The starting design was a 64-residue, four-helix minibinder set against the toluene tolerance protein from Hoylesella. All structures and binding outcomes here were predicted by a model, and none was measured.

Target: MKKVILLALAFTATLCANAQRLIDGSLKNLTQIKAIQVVFEYKNAVVQGLPYAEFMEKEQREFSNRNYKDFKDEWNRSLAPELLYRFIEGYNKIANRKNLPVFTSKKADYKLTVDYSRLDRNGKASAEYTFTDKGGHKIAVVQWDSPKGGTFGTFKNLIGDAGEKNGKDFAKFLSAKKVKRESNDDVFNRE

Starting design: SILREYLDLARQPDFDREQAELAYDVLRSEGYRDLVREFGRAYKAGEDPVELMREYLRRAVARQ

Here is the predicted structure of the unmutated complex.
């Protein structure tokens, strides 16, 4: 009885602690940065309910059974880029008007690494977002959950739509943190 | 048109879920937002997406 109650409380606290939040470092200095390279990592992810390596193996078997090209090519040249580029596009649409750094897939001195722990078929996702400087030193770490892209469609289109929505949401989050950080003394009266 | 090509596929007995997903994405990209919305509601209500797509492709092509 007591051990079951403790486990339930621990699970509940863990679930609450995984909400959208800054978990290390500071977002204070992002407004001083012009461009940030975005990199997505999947090695630790559960994709469509499978560990990444098993997901890749499953999809490859299905591709081979249909005489399609190598699934690794489809993933690297189409599916994963769709999620990344739609995220960058969605973010930059909002960031344009907000004195935020531009996100890019190209090399830049500053980097955002998005380490996925979950990517559902509908595009709903969870990831740890780590900002680093040119030397690879952590600037900030954010735990972040992404919305789904929709209810029906191809995997590519669903993750693309999710990426765009998430990019917009993340830009709004950074904009709110920038405003709060820059006017700490004035924030008390915000309506 | 691309929609007529998908309608021709939908008239075949082997039209499947994957083809319906591709057709859905085409309907969306072609701007048939009302049909896409109706499809989504019917799908969420439990209707077969393959049969639904046959109907919605007919309706979309009829508007061309």

The binder's Arg17, Glu21 and Tyr24 (helix 2), Phe39 and Tyr43 (helix 3) and Pro49 (helix 4) surrounded Phe152, in a target loop running from Thr151 to Thr154. Binder Leu22 and Lys44 also touched this loop, and Asp25 hydrogen-bonded to target Thr154 and Asn157. Binder Glu18, Glu21 and Arg28 formed salt bridges with target Arg66, Arg121 and Asp161, respectively.

## Mutant 1

The binder's mutations were glutamate 30 to glutamine (helix 2), and glycine 40 to isoleucine and arginine 41 to alanine (helix 3). None of the original residues had steady target contact. This mutant was a stronger predicted binder than the start and became the current lead. Only Ile40 gained a contact, against target Thr151. Added nonpolar packing may have helped, though the mutations were not separated.

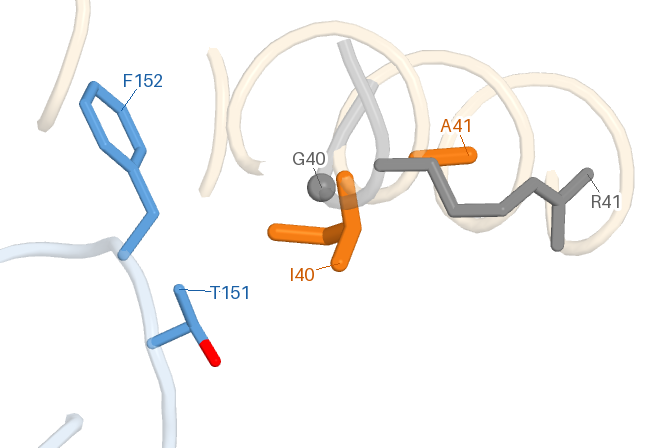
Glycine 40 to isoleucine and arginine 41 to alanine near target Thr151 and Phe152, with old side chains gray, new ones orange and target residues blue. Dashes in these pictures mark polar contacts in a single prediction; the text counts only contacts that most of the models share.

## Mutant 2

Glutamine 19, on helix 2 and without steady target contact, was changed to histidine. Predicted affinity held about steady, and the lead was kept. His19 also stayed clear of the target, which probably explains the indifference.

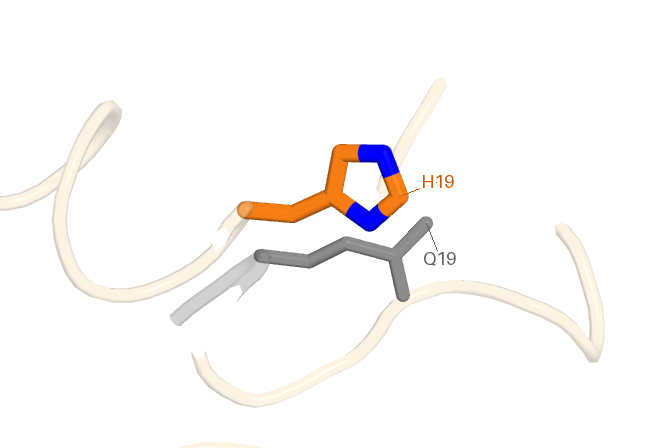
Glutamine 19 to histidine, with no target residue close enough to draw.

## Mutant 3

This mutant combined glutamate 21 to lysine, tyrosine 43 to alanine and proline 49 to histidine. All three originals touched target Phe152; Glu21 also paired with Arg121, and Tyr43 reached Thr151. The combination produced far looser modelled binding than the lead, with no reliable placement on the target. Charge repulsion from Arg121 and disrupted packing around Phe152 were both plausible causes.

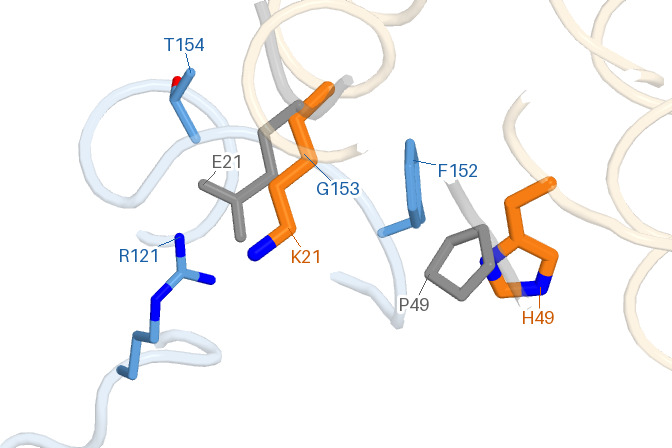
Glutamate 21 to lysine and proline 49 to histidine near target Arg121 and Phe152.

## Mutant 4

Leucine 3 to isoleucine, away from the interface on helix 1, accompanied leucine 22 to methionine, where the leucine rested on target Thr154. Per the model, the pair enhanced recognition of the target, and both were carried into the current lead. Ile3 made no steady contact and Met22 only grazed Thr154, so the contacts did not explain the gain.

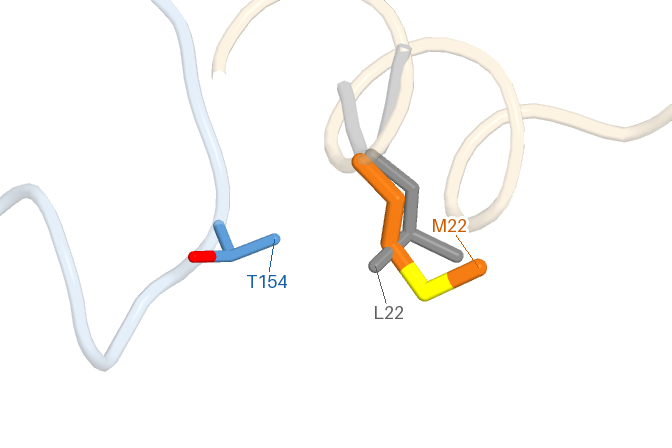
Leucine 22 to methionine beside target Thr154.

## Mutant 5

Arginine 28 to glutamine and tyrosine 43 to aspartate replaced the partners of target Asp161 and of Thr151 and Phe152, respectively. Here the mutations sharply lowered predicted binding, and the model could not place the binder with confidence. Glutamine cannot form a salt bridge, and aspartate probably made a poor neighbour for a nonpolar ring.

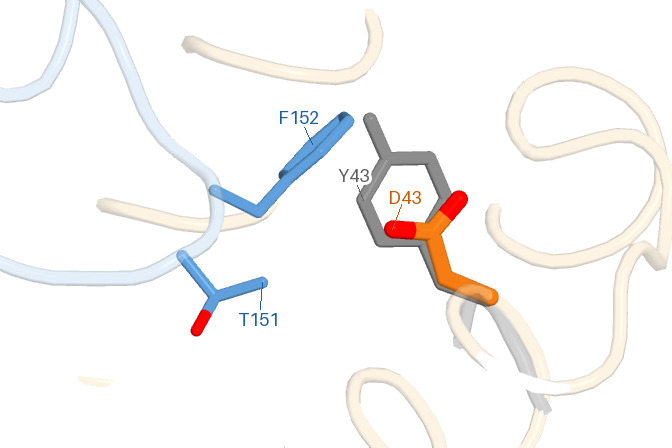
Tyrosine 43 to aspartate, overlaid on the earlier pose, with target Thr151 and Phe152.

## Mutant 6

Aspartate 25 to glutamate was paired with tyrosine 43 to phenylalanine. Asp25 hydrogen-bonded to target Asn157 and to both backbone and side chain of Thr154, while Tyr43 lay against Thr151 and Phe152. The mutant was a weaker predicted binder than the lead. Phe43 kept its packing, but Glu25 lost the bond to the Thr154 side chain. Glutamate may have been too long, although the missing tyrosine hydroxyl could also have mattered.

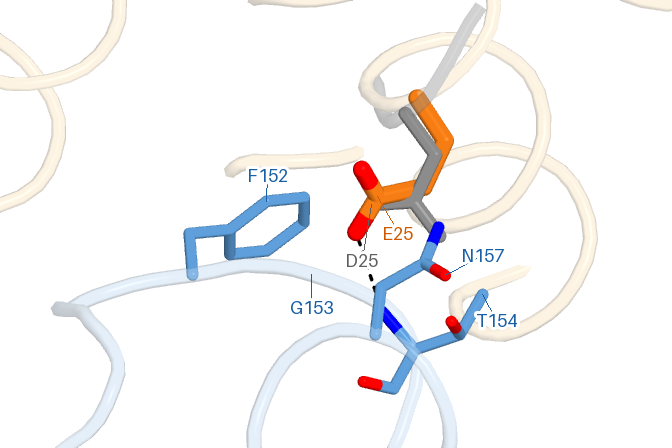
Aspartate 25 to glutamate near target Thr154 and Asn157.

## Mutant 7

The mutations were alanine 20 to arginine, phenylalanine 39 to isoleucine and tyrosine 43 to leucine. Ala20, on helix 2, brushed target Phe152, and both aromatics packed against it. With these changes, predicted affinity fell steeply and no dependable pose emerged. Branched side chains may have fitted Phe152 less well than rings, or arginine may have crowded it.

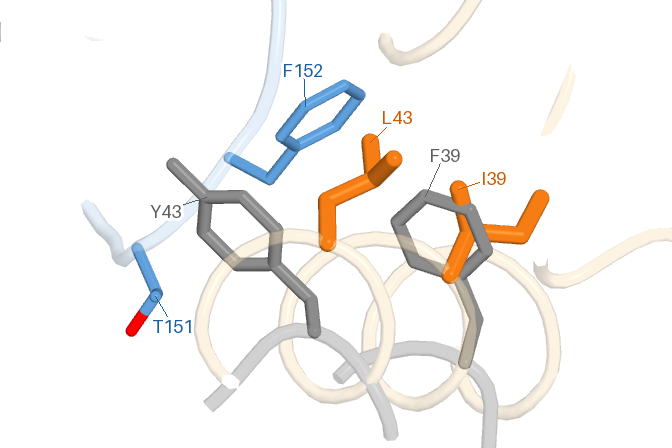
Tyrosine 43 to leucine and phenylalanine 39 to isoleucine, overlaid on the earlier pose, with target Thr151 and Phe152.

## Mutant 8

Proline 49, which sat against target Phe152, was changed to methionine. Compared with the lead, this produced far looser predicted binding and an uncertain pose. Methionine is also nonpolar, so proline's compact shape or its constraint on the backbone of helix 4 was probably what counted.

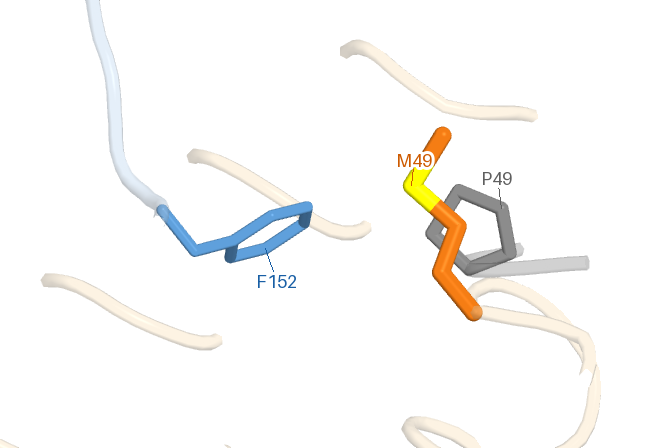
Proline 49 to methionine beside target Phe152.

## Mutant 9

Arginine 28 to aspartate came with phenylalanine 39 to isoleucine, altering the partners of target Asp161 and Phe152. Per the model, the pair severely impaired recognition, leaving no credible placement. Asp28 would probably have repelled Asp161, and the loss of the ring at 39 may have added to the damage.

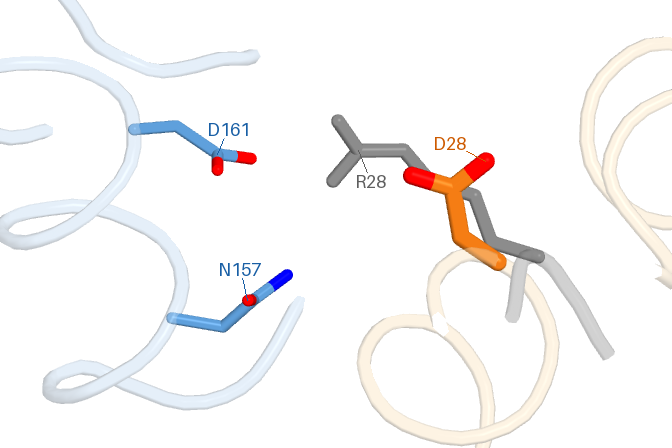
Arginine 28 to aspartate, overlaid on the earlier pose, with target Asn157 and Asp161.

## Mutant 10

Arginine 28, salt-bridged to target Asp161, was changed to lysine. Here the mutation raised predicted binding, and the mutant became the current lead. Lys28 kept the same bridge. Its smaller charged tip may have fitted more easily, but the contacts showed no clear reason.

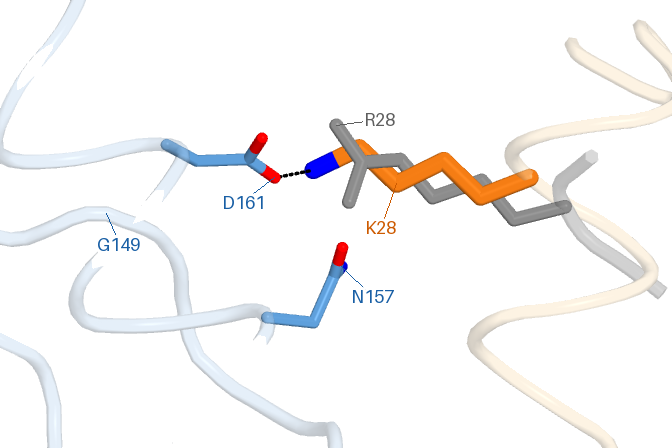
Arginine 28 to lysine near target Asn157 and Asp161.

## Mutant 11

Lysine 28 to arginine, at the bridge to target Asp161, was combined with leucine 52 to valine, a helix 4 position without steady target contact. This was a weaker predicted binder than the lead. The bridge persisted, and Val52 stayed off the target. The drop agreed with the preference for lysine in mutant 10, though valine may have contributed.

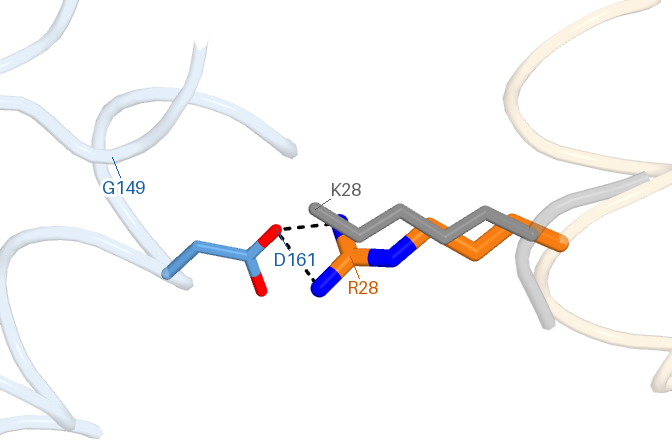
Lysine 28 to arginine near target Gly149 and Asp161.

## Mutant 12

Aspartate 25 to valine and phenylalanine 39 to tyrosine replaced the hydrogen-bond partner of target Thr154 and Asn157 and a ring beside Phe152. Predicted affinity fell a long way. Tyr39 still met Phe152, but Val25 merely rested against Asn157, and the binder's Met22 lost touch with Thr154. A new hydrogen bond from Lys28 to Asn157 did not compensate. Losing the aspartate's bonds was the likeliest cause, though it was not isolated.

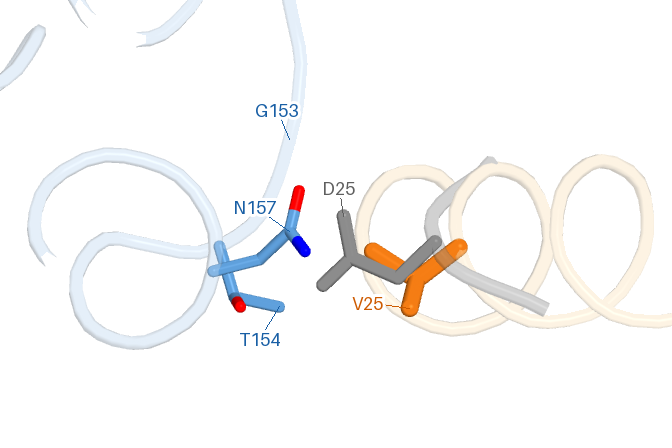
Aspartate 25 to valine near target Thr154 and Asn157.

## Mutant 13

Tyrosine 43 to tryptophan and proline 49 to phenylalanine enlarged two residues that contacted target Phe152. Together they produced far looser modelled binding than the lead, with no trustworthy pose. The bigger rings may have filled the space Phe152 needed, and losing proline had already been costly by itself.

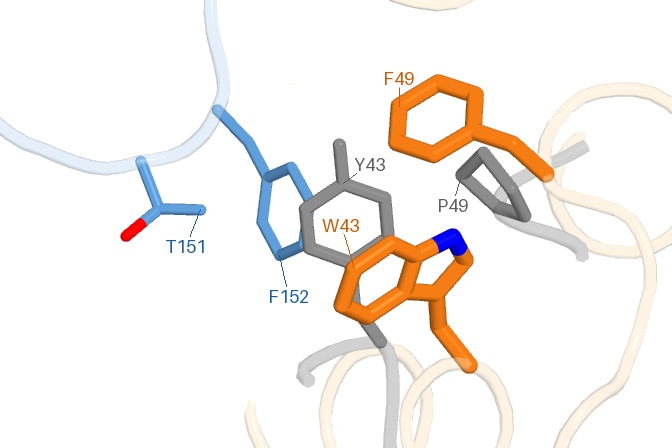
Tyrosine 43 to tryptophan and proline 49 to phenylalanine near target Thr151 and Phe152.

## Mutant 14

Glutamate 21, which paired with target Arg121 and lay along Phe152, Gly153 and Thr154, was changed to methionine. Per the model, this greatly impaired recognition. Met21 touched the same residues but could not form the salt bridge, and the binder's Arg17 lost contact with Phe152. Packing apparently could not substitute for the negative charge.

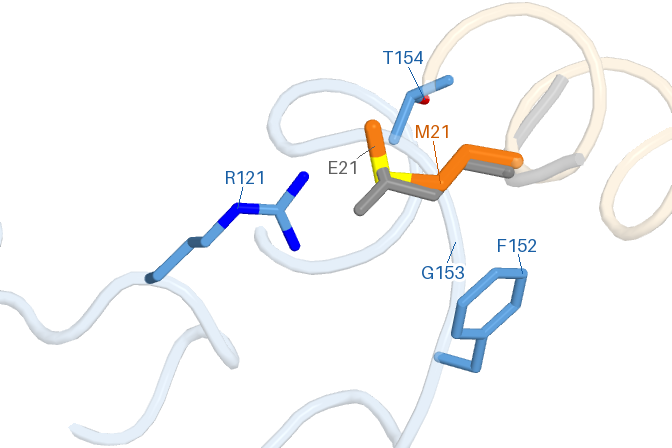
Glutamate 21 to methionine near target Arg121, Phe152, Gly153 and Thr154.

## Mutant 15

Glutamate 21 to isoleucine, tyrosine 43 to glutamate and proline 49 to valine changed three neighbours of target Phe152, including the partner of Arg121. Here predicted binding dropped heavily, and the binder's position was unresolved. Removing the bridge, putting a charge beside Phe152 or replacing proline could each have been responsible.

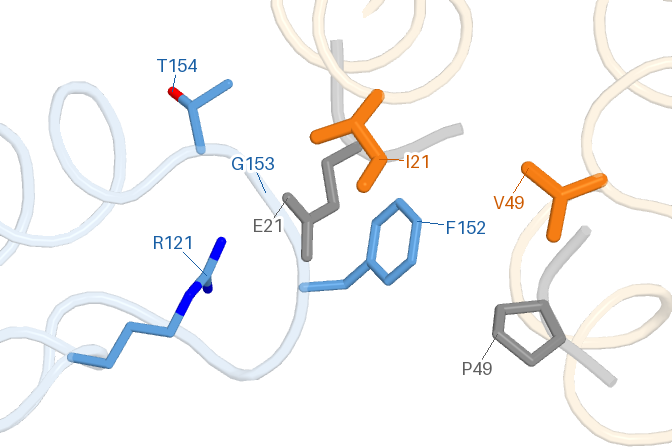
Glutamate 21 to isoleucine and proline 49 to valine near target Arg121 and Phe152.

## Mutant 16

Arginine 17 to serine was joined by alanine 20 to glutamate. Arg17 leaned on target Phe152, which Ala20 touched only lightly. The mutant was a far weaker predicted binder than the lead and lacked a convincing pose. Serine was probably too short to cover the ring, while glutamate may have brought unwelcome bulk and charge.

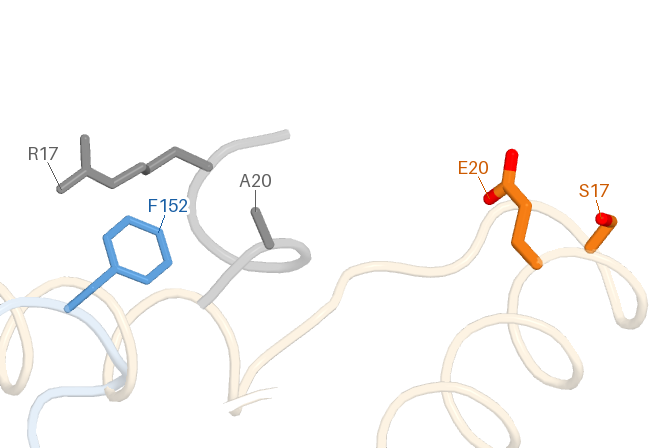
Arginine 17 to serine and alanine 20 to glutamate, overlaid on the earlier pose, with target Phe152.

## Mutant 17

Isoleucine 40, which rested against target Thr151, was changed to serine. Predicted affinity fell, and the lead was kept. Ser40 hardly reached Thr151, supporting the idea that a larger nonpolar side chain was useful there.

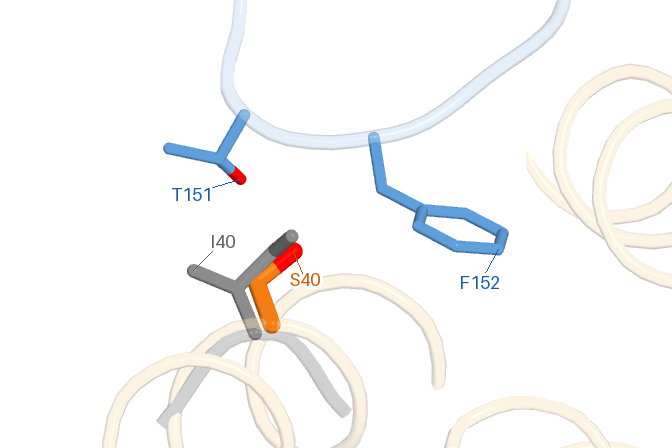
Isoleucine 40 to serine near target Thr151 and Phe152.

## The final design and the target's preferences

The best design was mutant 10, with a confidently modelled interface and far stronger predicted binding than the start. It carried leucine 3 to isoleucine, leucine 22 to methionine, arginine 28 to lysine, glutamate 30 to glutamine, glycine 40 to isoleucine and arginine 41 to alanine.

Final design: SIIREYLDLARQPDFDREQAEMAYDVLKSQGYRDLVREFIAAYKAGEDPVELMREYLRRAVARQ

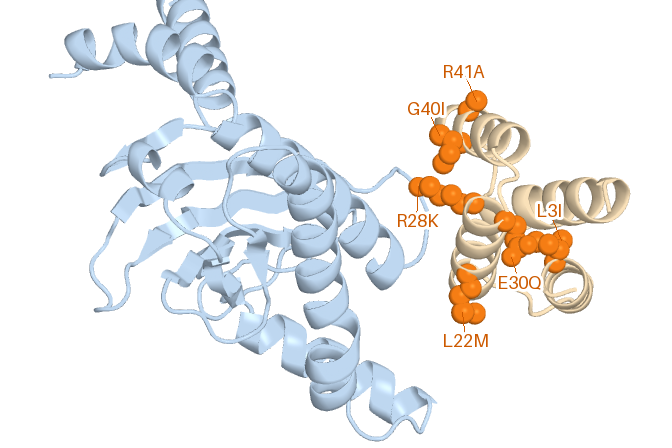
The final complex, with the target pale blue, the binder pale orange and side chains that differ from the start as orange spheres.

The predictions favored a close-fitting pocket for target Phe152, lined by the binder's Arg17, Tyr24, Phe39, Tyr43 and Pro49, with nonpolar Ile40 against target Thr151. Of these, only Pro49 and Ile40 were tested singly, and Tyr24 was never varied.

Along helix 2, they favored a negative charge at 21 for target Arg121, a short aspartate at 25 for Thr154 and Asn157, and lysine over arginine at 28 for Asp161. Binder Glu18 also bridged to target Arg66 but went untested.

The changes to avoid, by these predictions, were replacing Pro49, shrinking Ile40 and removing the charge at 21. With less certainty, since they came only in combinations, so were neutralizing or reversing the charge at 28, altering Asp25, and removing rings or adding bulk or negative charge around target Phe152.